Changing a minibinder against a bacterial DUF721 protein

The target is a bacterial DUF721 domain-containing protein.

Target sequence: MNWEPLEREQKQPKKLDALLDSLLHKLSGSSPQAITTIINKWDVIVGEKLSELTRPTHIKNKKLHIQANNAAIAQEIEWREAQILEATKSHLTHEQLYALKVTIKKI

Starting binder: SLLRLLARILRQHPGNVSIMIDVAMILAEYARQTGDLRAARRAKRLLRRAPALDDMPPGELRRRYDATLREVDAVIRQLRAEAEAAAHHHQ

Predicted complex (target, then binder):
Amino acid sequence: MNWEPLEREQKQPKKLDALLDSLLHKLSGSSPQAITTIINKWDVIVGEKLSELTRPTHIKNKKLHIQANNAAIAQEIEWREAQILEATKSHLTHEQLYALKVTIKKI
Amino acid sequence: SLLRLLARILRQHPGNVSIMIDVAMILAEYARQTGDLRAARRAKRLLRRAPALDDMPPGELRRRYDATLREVDAVIRQLRAEAEAAAHHHQ
């Protein structure tokens, strides 16, 4: 015997939500493959010296989060934001980064 | 509202064909569920304005475009048929 729920309220109600959720996830830029790629290419993206004094950690809200060893290094990263964003995006597909978020944390 | 959010997303990502296809599919599904023919026609205009369609590599993106266009056209046909049937019934 098959019991069925009240169907008048259930005409494929989740298809629209699923499509929207998929789009929003794509736009968030939190793909594990993207951050792994950035980590593996970090020395090429920012150069060998800066790569030893910084660490990319994650992507959130279309921003690349970077830990810098001190305030001077953080300022260097912020000076080069446009250049670093361009280089980062050249190594990614479909990622929608628009900014960097730099925090200071001694390594 | 959903329509305002989608418009903002398109403004923030101009010329992104993958996002344009996704938005068009969402508009088509919204139109199908609500009966909003204008939303379905907006989806079609969006797909026809997608830049560099002929430069789209064969594969997933082109298949998504074609499938989405077919769905948009189907929704437009359905909603036009429903509007015509409703107008005829009221005469």
């Amino acid at each position: 015997m098959n019991w069925e729920p009240l169907e008048r309220e259930q005409k494929q109600p989740k298809k629209l939500d699923a499509l929207l959720d998929s789009l929003l996830h794509k736009l968030s830029g939190s793909s594990p493959q993207a951050i792994t790629t950035i980590i593996n290419k970090w020395d090429v993206i920012v150069g060998e010296k800066l790569s030893e004094l910084t660490r990319p950690t994650h992507i959130k809200n279309k921003k690349l989060h970077i830990q810098a060893n001190n305030a001077a290094i953080a300022q260097e990263i912020e000076w080069r934001e446009a250049q670093i964003l361009e280089a980062t995006k050249s190594h990614l597909t479909h990622e929608q980064l628009y900014a960097l978020k730099v925090t200071i944390k001694k390594i | 509202s959903l329509l305002r959010l989608l418009a903002r997303i398109l403004r923030q990502h101009p010329g992104n064909v993958s996002i344009m296809i996704d938005v068009a599919m969402i508009l088509a599904e919204y139109a199908r569920q609500t009966g909003d023919l204008r939303a379905a026609r907006r989806a079609k205009r969006l797909l026809r304005r997608a830049p560099a369609l002929d430069d789209m590599p064969p594969g997933e993106l082109r298949r998504r475009y074609d499938a989405t266009l077919r769905e948009v056209d189907a929704v437009i046909r359905q909603l036009r048929a429903e509007a015509e049937a409703a107008a005829h019934h009221h005469q």

Every structure here, and every gain, loss or tie, is estimated by computation rather than measured.

Q: Binder I9, in helix 1, rests on target L23 and L27, and binder I26, in helix 2, on target L19, L20 and L23. What does I9F+I26F do?

A: This mutant is predicted to bind far more weakly, and no reliable bound structure emerges. The aromatic rings may be too bulky for this leucine surface, though either could be responsible. The starting design remains the current lead.

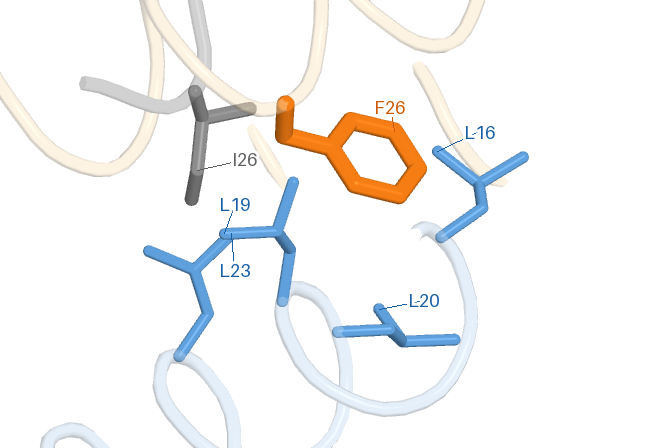
Close-up of I26F with target L16, L19, L20 and L23, showing the old side chain in gray, the new one in orange and target residues in blue. Dashes in these pictures mark polar contacts in a single prediction; some don't hold up in repeat predictions, and the text doesn't count them.

Q: Binder N16, in a loop, has no lasting target contact, while S18, in helix 2, hydrogen-bonds to target K26. How does N16D+S18D fare?

A: It is a better predicted binder and becomes the current lead. D18 forms a salt bridge with target K26, while D16 stays unengaged. Adding charge attraction to a hydrogen bond is the likely benefit, although the changes are not tested separately.

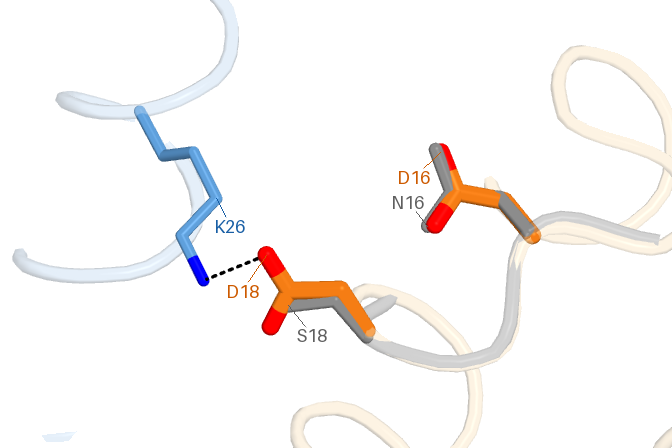
S18D and N16D with target K26.

Q: Binder R32, in helix 2, grazes target K11, and Q78, in helix 4, grazes target R8. What follows from R32K+Q78E?

A: The prediction is essentially unchanged, and neither change is kept. Neither new side chain holds a contact, suggesting that these fringe positions contribute little.

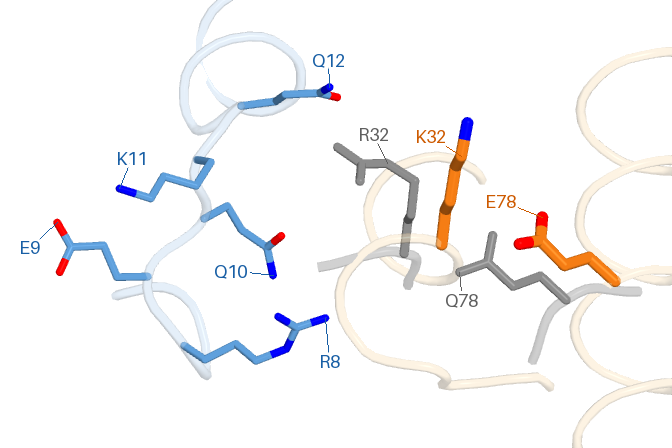
R32K and Q78E with target R8 through Q12.

Q: Binder D18 pairs with target K26, and R32 just reaches target K11. What about D18Y+R32K?

A: The mutant comes out behind in the prediction and is dropped. The binder shifts, Y18 only brushes target Q96, K32 has no stable partner, and binder Q33 moves from target L16 to P13. Since R32K was part of a neutral pair, the lost salt bridge is the likelier cause.

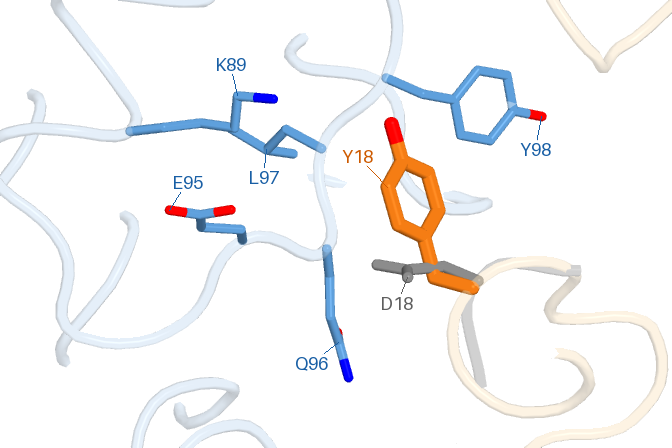
D18Y with target K89 and E95 through Y98, the two designs overlaid.

Q: In binder helix 4, Q78 lightly touches target R8 and E82 has no regular partner. What does Q78E+E82I do?

A: Predicted binding stays about level, so the current lead stands. Neither E78 nor I82 engages the target, so this stretch probably lies outside the working interface.

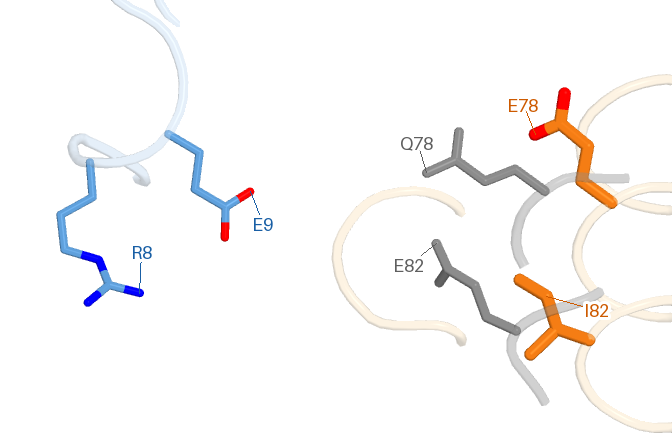
E82I and Q78E with target R8 and E9.

Q: Binder L5, in helix 1, skims target L20 and I39, and D18 has its salt bridge to target K26. How does L5P+D18M compare?

A: It is a much poorer predicted binder, with no dependable placement on the target, and is discarded. Proline can disrupt a helix and methionine cannot form a salt bridge, so both are plausible causes.

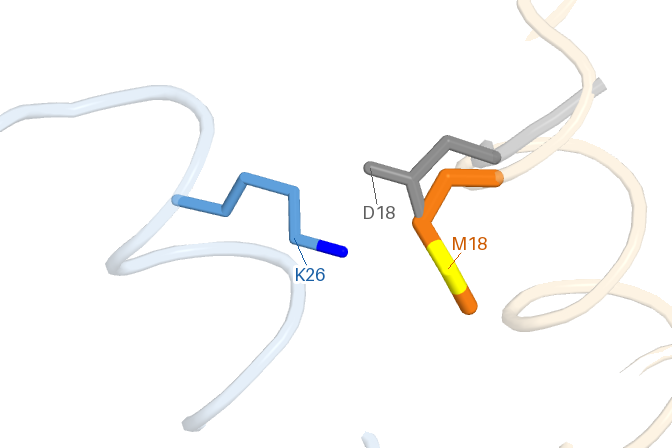
D18M with target K26, the two designs overlaid.

Q: In binder helix 2, D22 lies against target L23 and forms a salt bridge with K26, while Y30 grazes target L16. What happens with D22E+Y30N?

A: The pair is predicted to impair binding and is not kept. The binder shifts, but E22 retains its contacts, adding packing against target K26 and a hydrogen bond to the L23 backbone. N30 still grazes target L16. These contacts do not explain the decline.

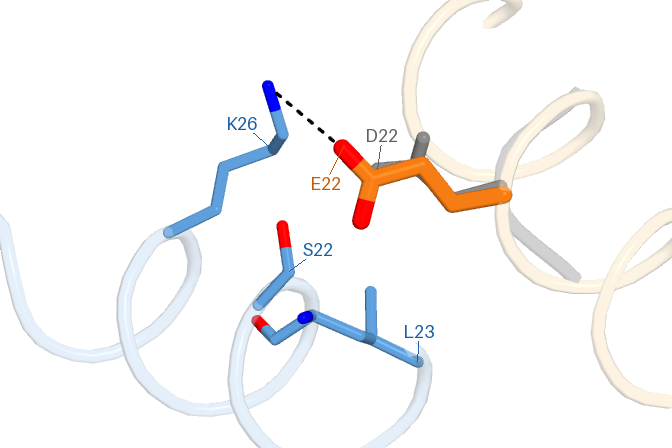
D22E with target S22, L23 and K26, the two designs overlaid.

Q: Binder I9 sits against target L27, and Q33, in helix 2, against target L16. What does I9H+Q33D do?

A: It falls far behind in the prediction and is set aside, with no trustworthy model of the complex. Histidine is more polar than isoleucine, and aspartate is shorter than glutamine and charged, so either may suit a leucine neighbour poorly.

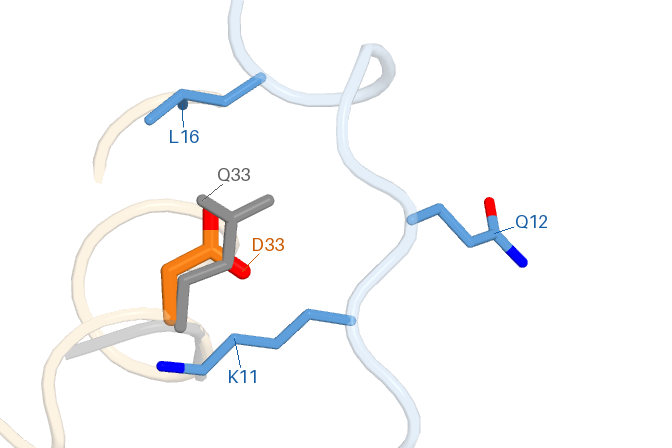
Q33D with target K11, Q12 and L16, the two designs overlaid.

Q: Binder L2, in helix 1, contacts target L16 and L20, while loop residue G15 has no lasting contact. How does L2K+G15F fare?

A: This mutant is predicted to bind far more tightly and becomes the current lead. K2 still lies along both leucines and adds a salt bridge to target D17. F15 settles against target I39, R55 and T57. As the binder shifts, its L5, P14 and D16 gain packing against target L20, I39 and H58, respectively. Lysine probably suits a spot where hydrophobic surface meets an acid, while the ring extends the interface toward the target's strands. Their separate shares are unknown.

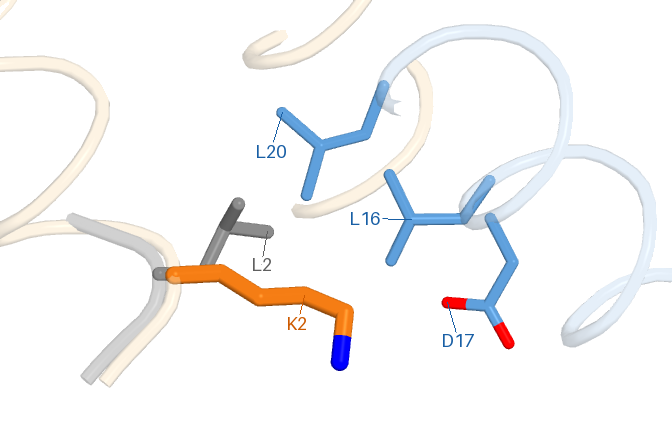
L2K with target L16, D17 and L20, the two designs overlaid.

Q: Binder I26 nestles among target L19, L20 and L23. Binder Q33 now touches target Q12 and L16 and hydrogen-bonds to the Q12 backbone. What about I26L+Q33E?

A: The result is a poorer predicted binder, and it is dropped. L26 reaches the same leucines, but E33 contacts target P13 instead of its former partners, and binder M25 loses target L19. Glutamate lacks glutamine's hydrogen-bond donor, which may matter, as may leucine's different shape.

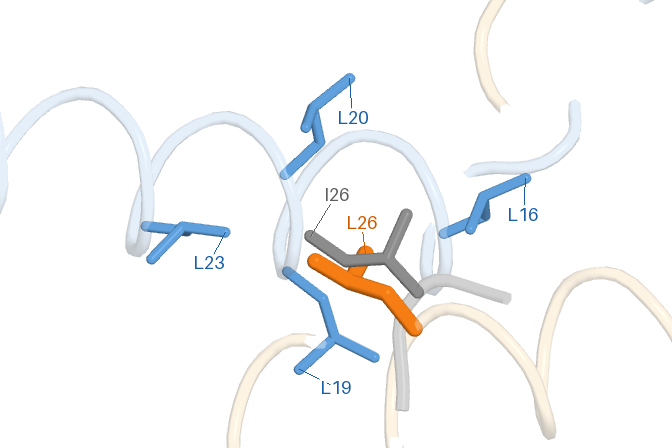
I26L with target L16, L19, L20 and L23.

Q: Binder I9 meets target L23 and L27, and D16 rests on target H58. What does I9V+D16E do?

A: It is predicted to impair binding severely, so the current lead stays. V9 keeps target L27 but loses L23, E16 still meets target H58, and binder Q33 loses its packing against target Q12. Valine may be too short. All the mutants replacing I9 are consistent with a need for isoleucine's shape, though each carries another change.

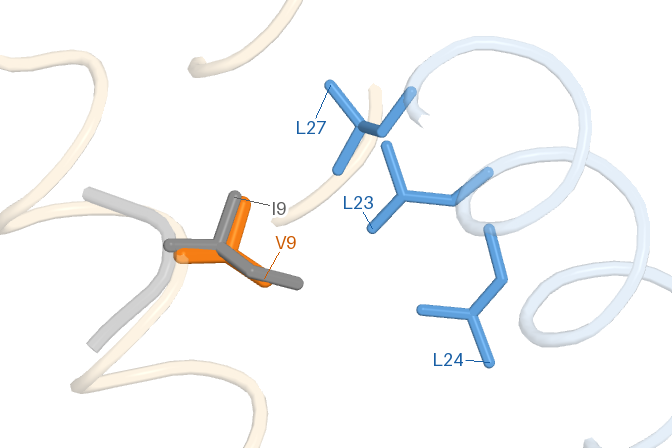
I9V with target L23, L24 and L27.

Q: Binder F15 lies against target I39, R55 and T57, and Y30 against target L16. How does F15L+Y30R compare?

A: Predicted binding is much weaker, and neither change is kept. L15 holds no target contact, while R30 still reaches target L16. Binder K2 loses that leucine, and the backbone of binder P51 loses a hydrogen bond to target K105. Leucine probably cannot replace the ring's broad surface, although Y30R may contribute.

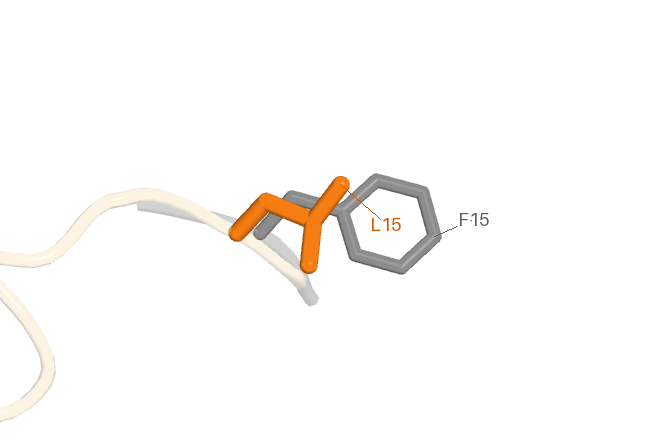
Close-up of F15L in the overlaid designs, with no target residue near enough to draw.

Q: Binder E29, in helix 2, lies along target K15, L16 and L19 and pairs with the charge of K15. Binder Q78 grazes target R8. What follows from E29F+Q78S?

A: The mutant comes out far behind in the prediction and is discarded. F29 keeps the packing but not the salt bridge, and S78 is unengaged. Binder Q33 loses target L16 and its hydrogen bond to target Q12. Position 78 seemed unimportant earlier, which makes E29F the main suspect.

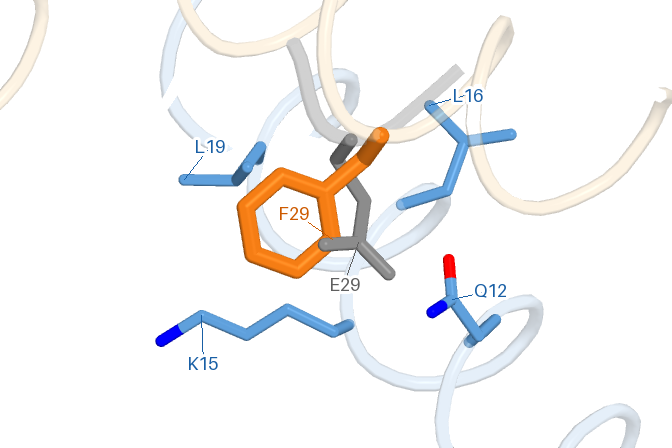
E29F with target Q12, K15, L16 and L19.

Q: Binder F15 contacts target I39, R55 and T57, while D22 touches target L23 and pairs with K26. What does F15W+D22Y do?

A: It is a far poorer predicted binder and is not carried forward. W15 adds target P56, and Y22 lies against target S22, L23 and K26 without a salt bridge. Elsewhere, some contacts form and others break, including the salt bridge from binder K2 to target D17. The extra packing apparently cannot make up for the lost charge pairs.

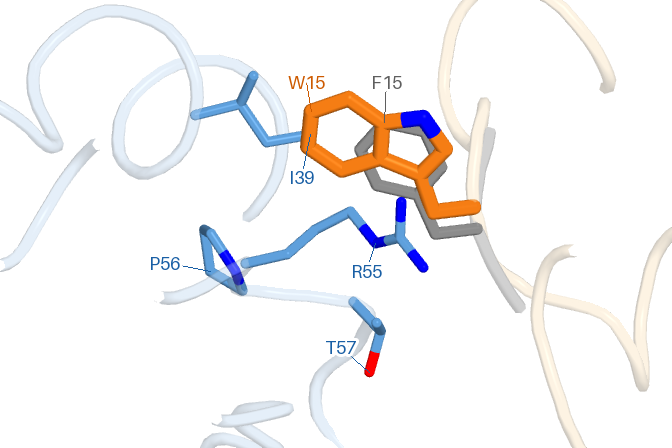
F15W with target I39, R55, P56 and T57.

Q: Binder I19, in helix 2, rests on target L23 and L27, and the backbone of P51, in helix 3, hydrogen-bonds to target K105. How does I19V+P51A fare?

A: The pair is predicted to improve binding, giving a new current lead. V19 only brushes target L27, and A51 has no lasting contact, so the contacts do not account for the gain. Alanine might stabilize helix 3, but that is conjecture.

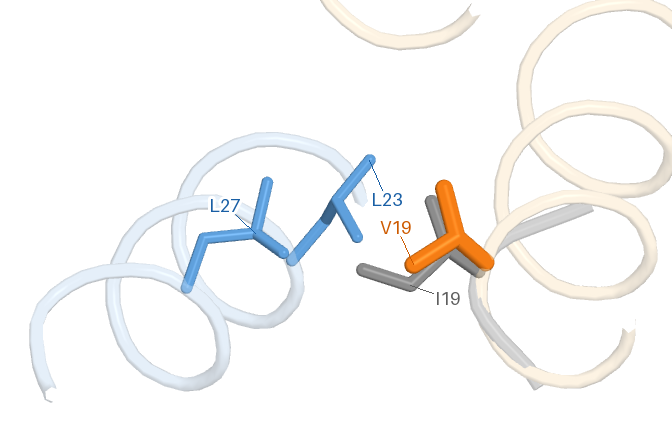
I19V with target L23 and L27.

Q: Binder D16 sits against target H58, and Y30 against target L16. What happens with D16H+Y30V?

A: This mutant is predicted to bind much more weakly, yields no reliable bound structure and is dropped. Losing the acid beside the histidine or the ring over the leucine could each be responsible.

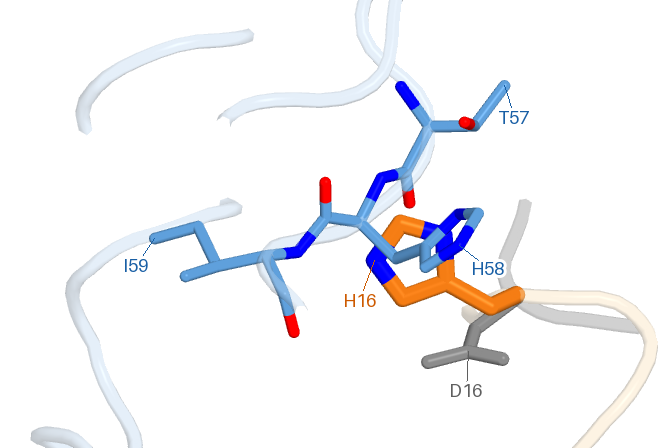
D16H with target T57, H58 and I59, the two designs overlaid.

The best design overall carries L2K+G15F+N16D+S18D+I19V+P51A. It is a far better predicted binder than the starting design, and its interface is modelled with confidence.

Final binder: SKLRLLARILRQHPFDVDVMIDVAMILAEYARQTGDLRAARRAKRLLRRAAALDDMPPGELRRRYDATLREVDAVIRQLRAEAEAAAHHHQ

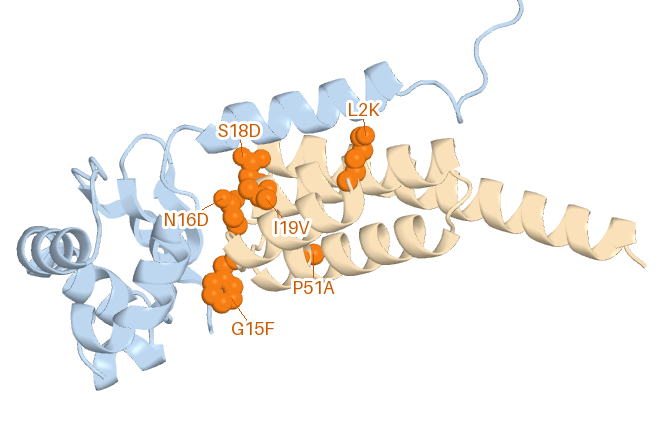
The whole final complex, with the target in pale blue, the binder in pale orange and side chains that differ from the start as orange spheres.

The predictions favor a close hydrophobic fit over target L16, L19, L20, L23 and L27, supplied by binder L5, I9, M25, I26 and Y30, with isoleucine retained at 9 and 26. They favor phenylalanine at binder position 15, against target I39, R55 and T57. Around this core they favor complementary charges: binder K2 for target D17, binder D18 and D22 for target K26, and binder E29 for target K15. Binder D16 beside target H58, and the amide of binder Q33 at the backbone of target Q12, also appear worth keeping.

Because the changes come in pairs, these preferences are inferences. The predictions argue against trading salt bridges for bulk, resizing the core isoleucines or F15, putting polar side chains at binder position 9, and placing proline in helix 1. They show little to gain from the changes tried at binder positions 32, 78 and 82.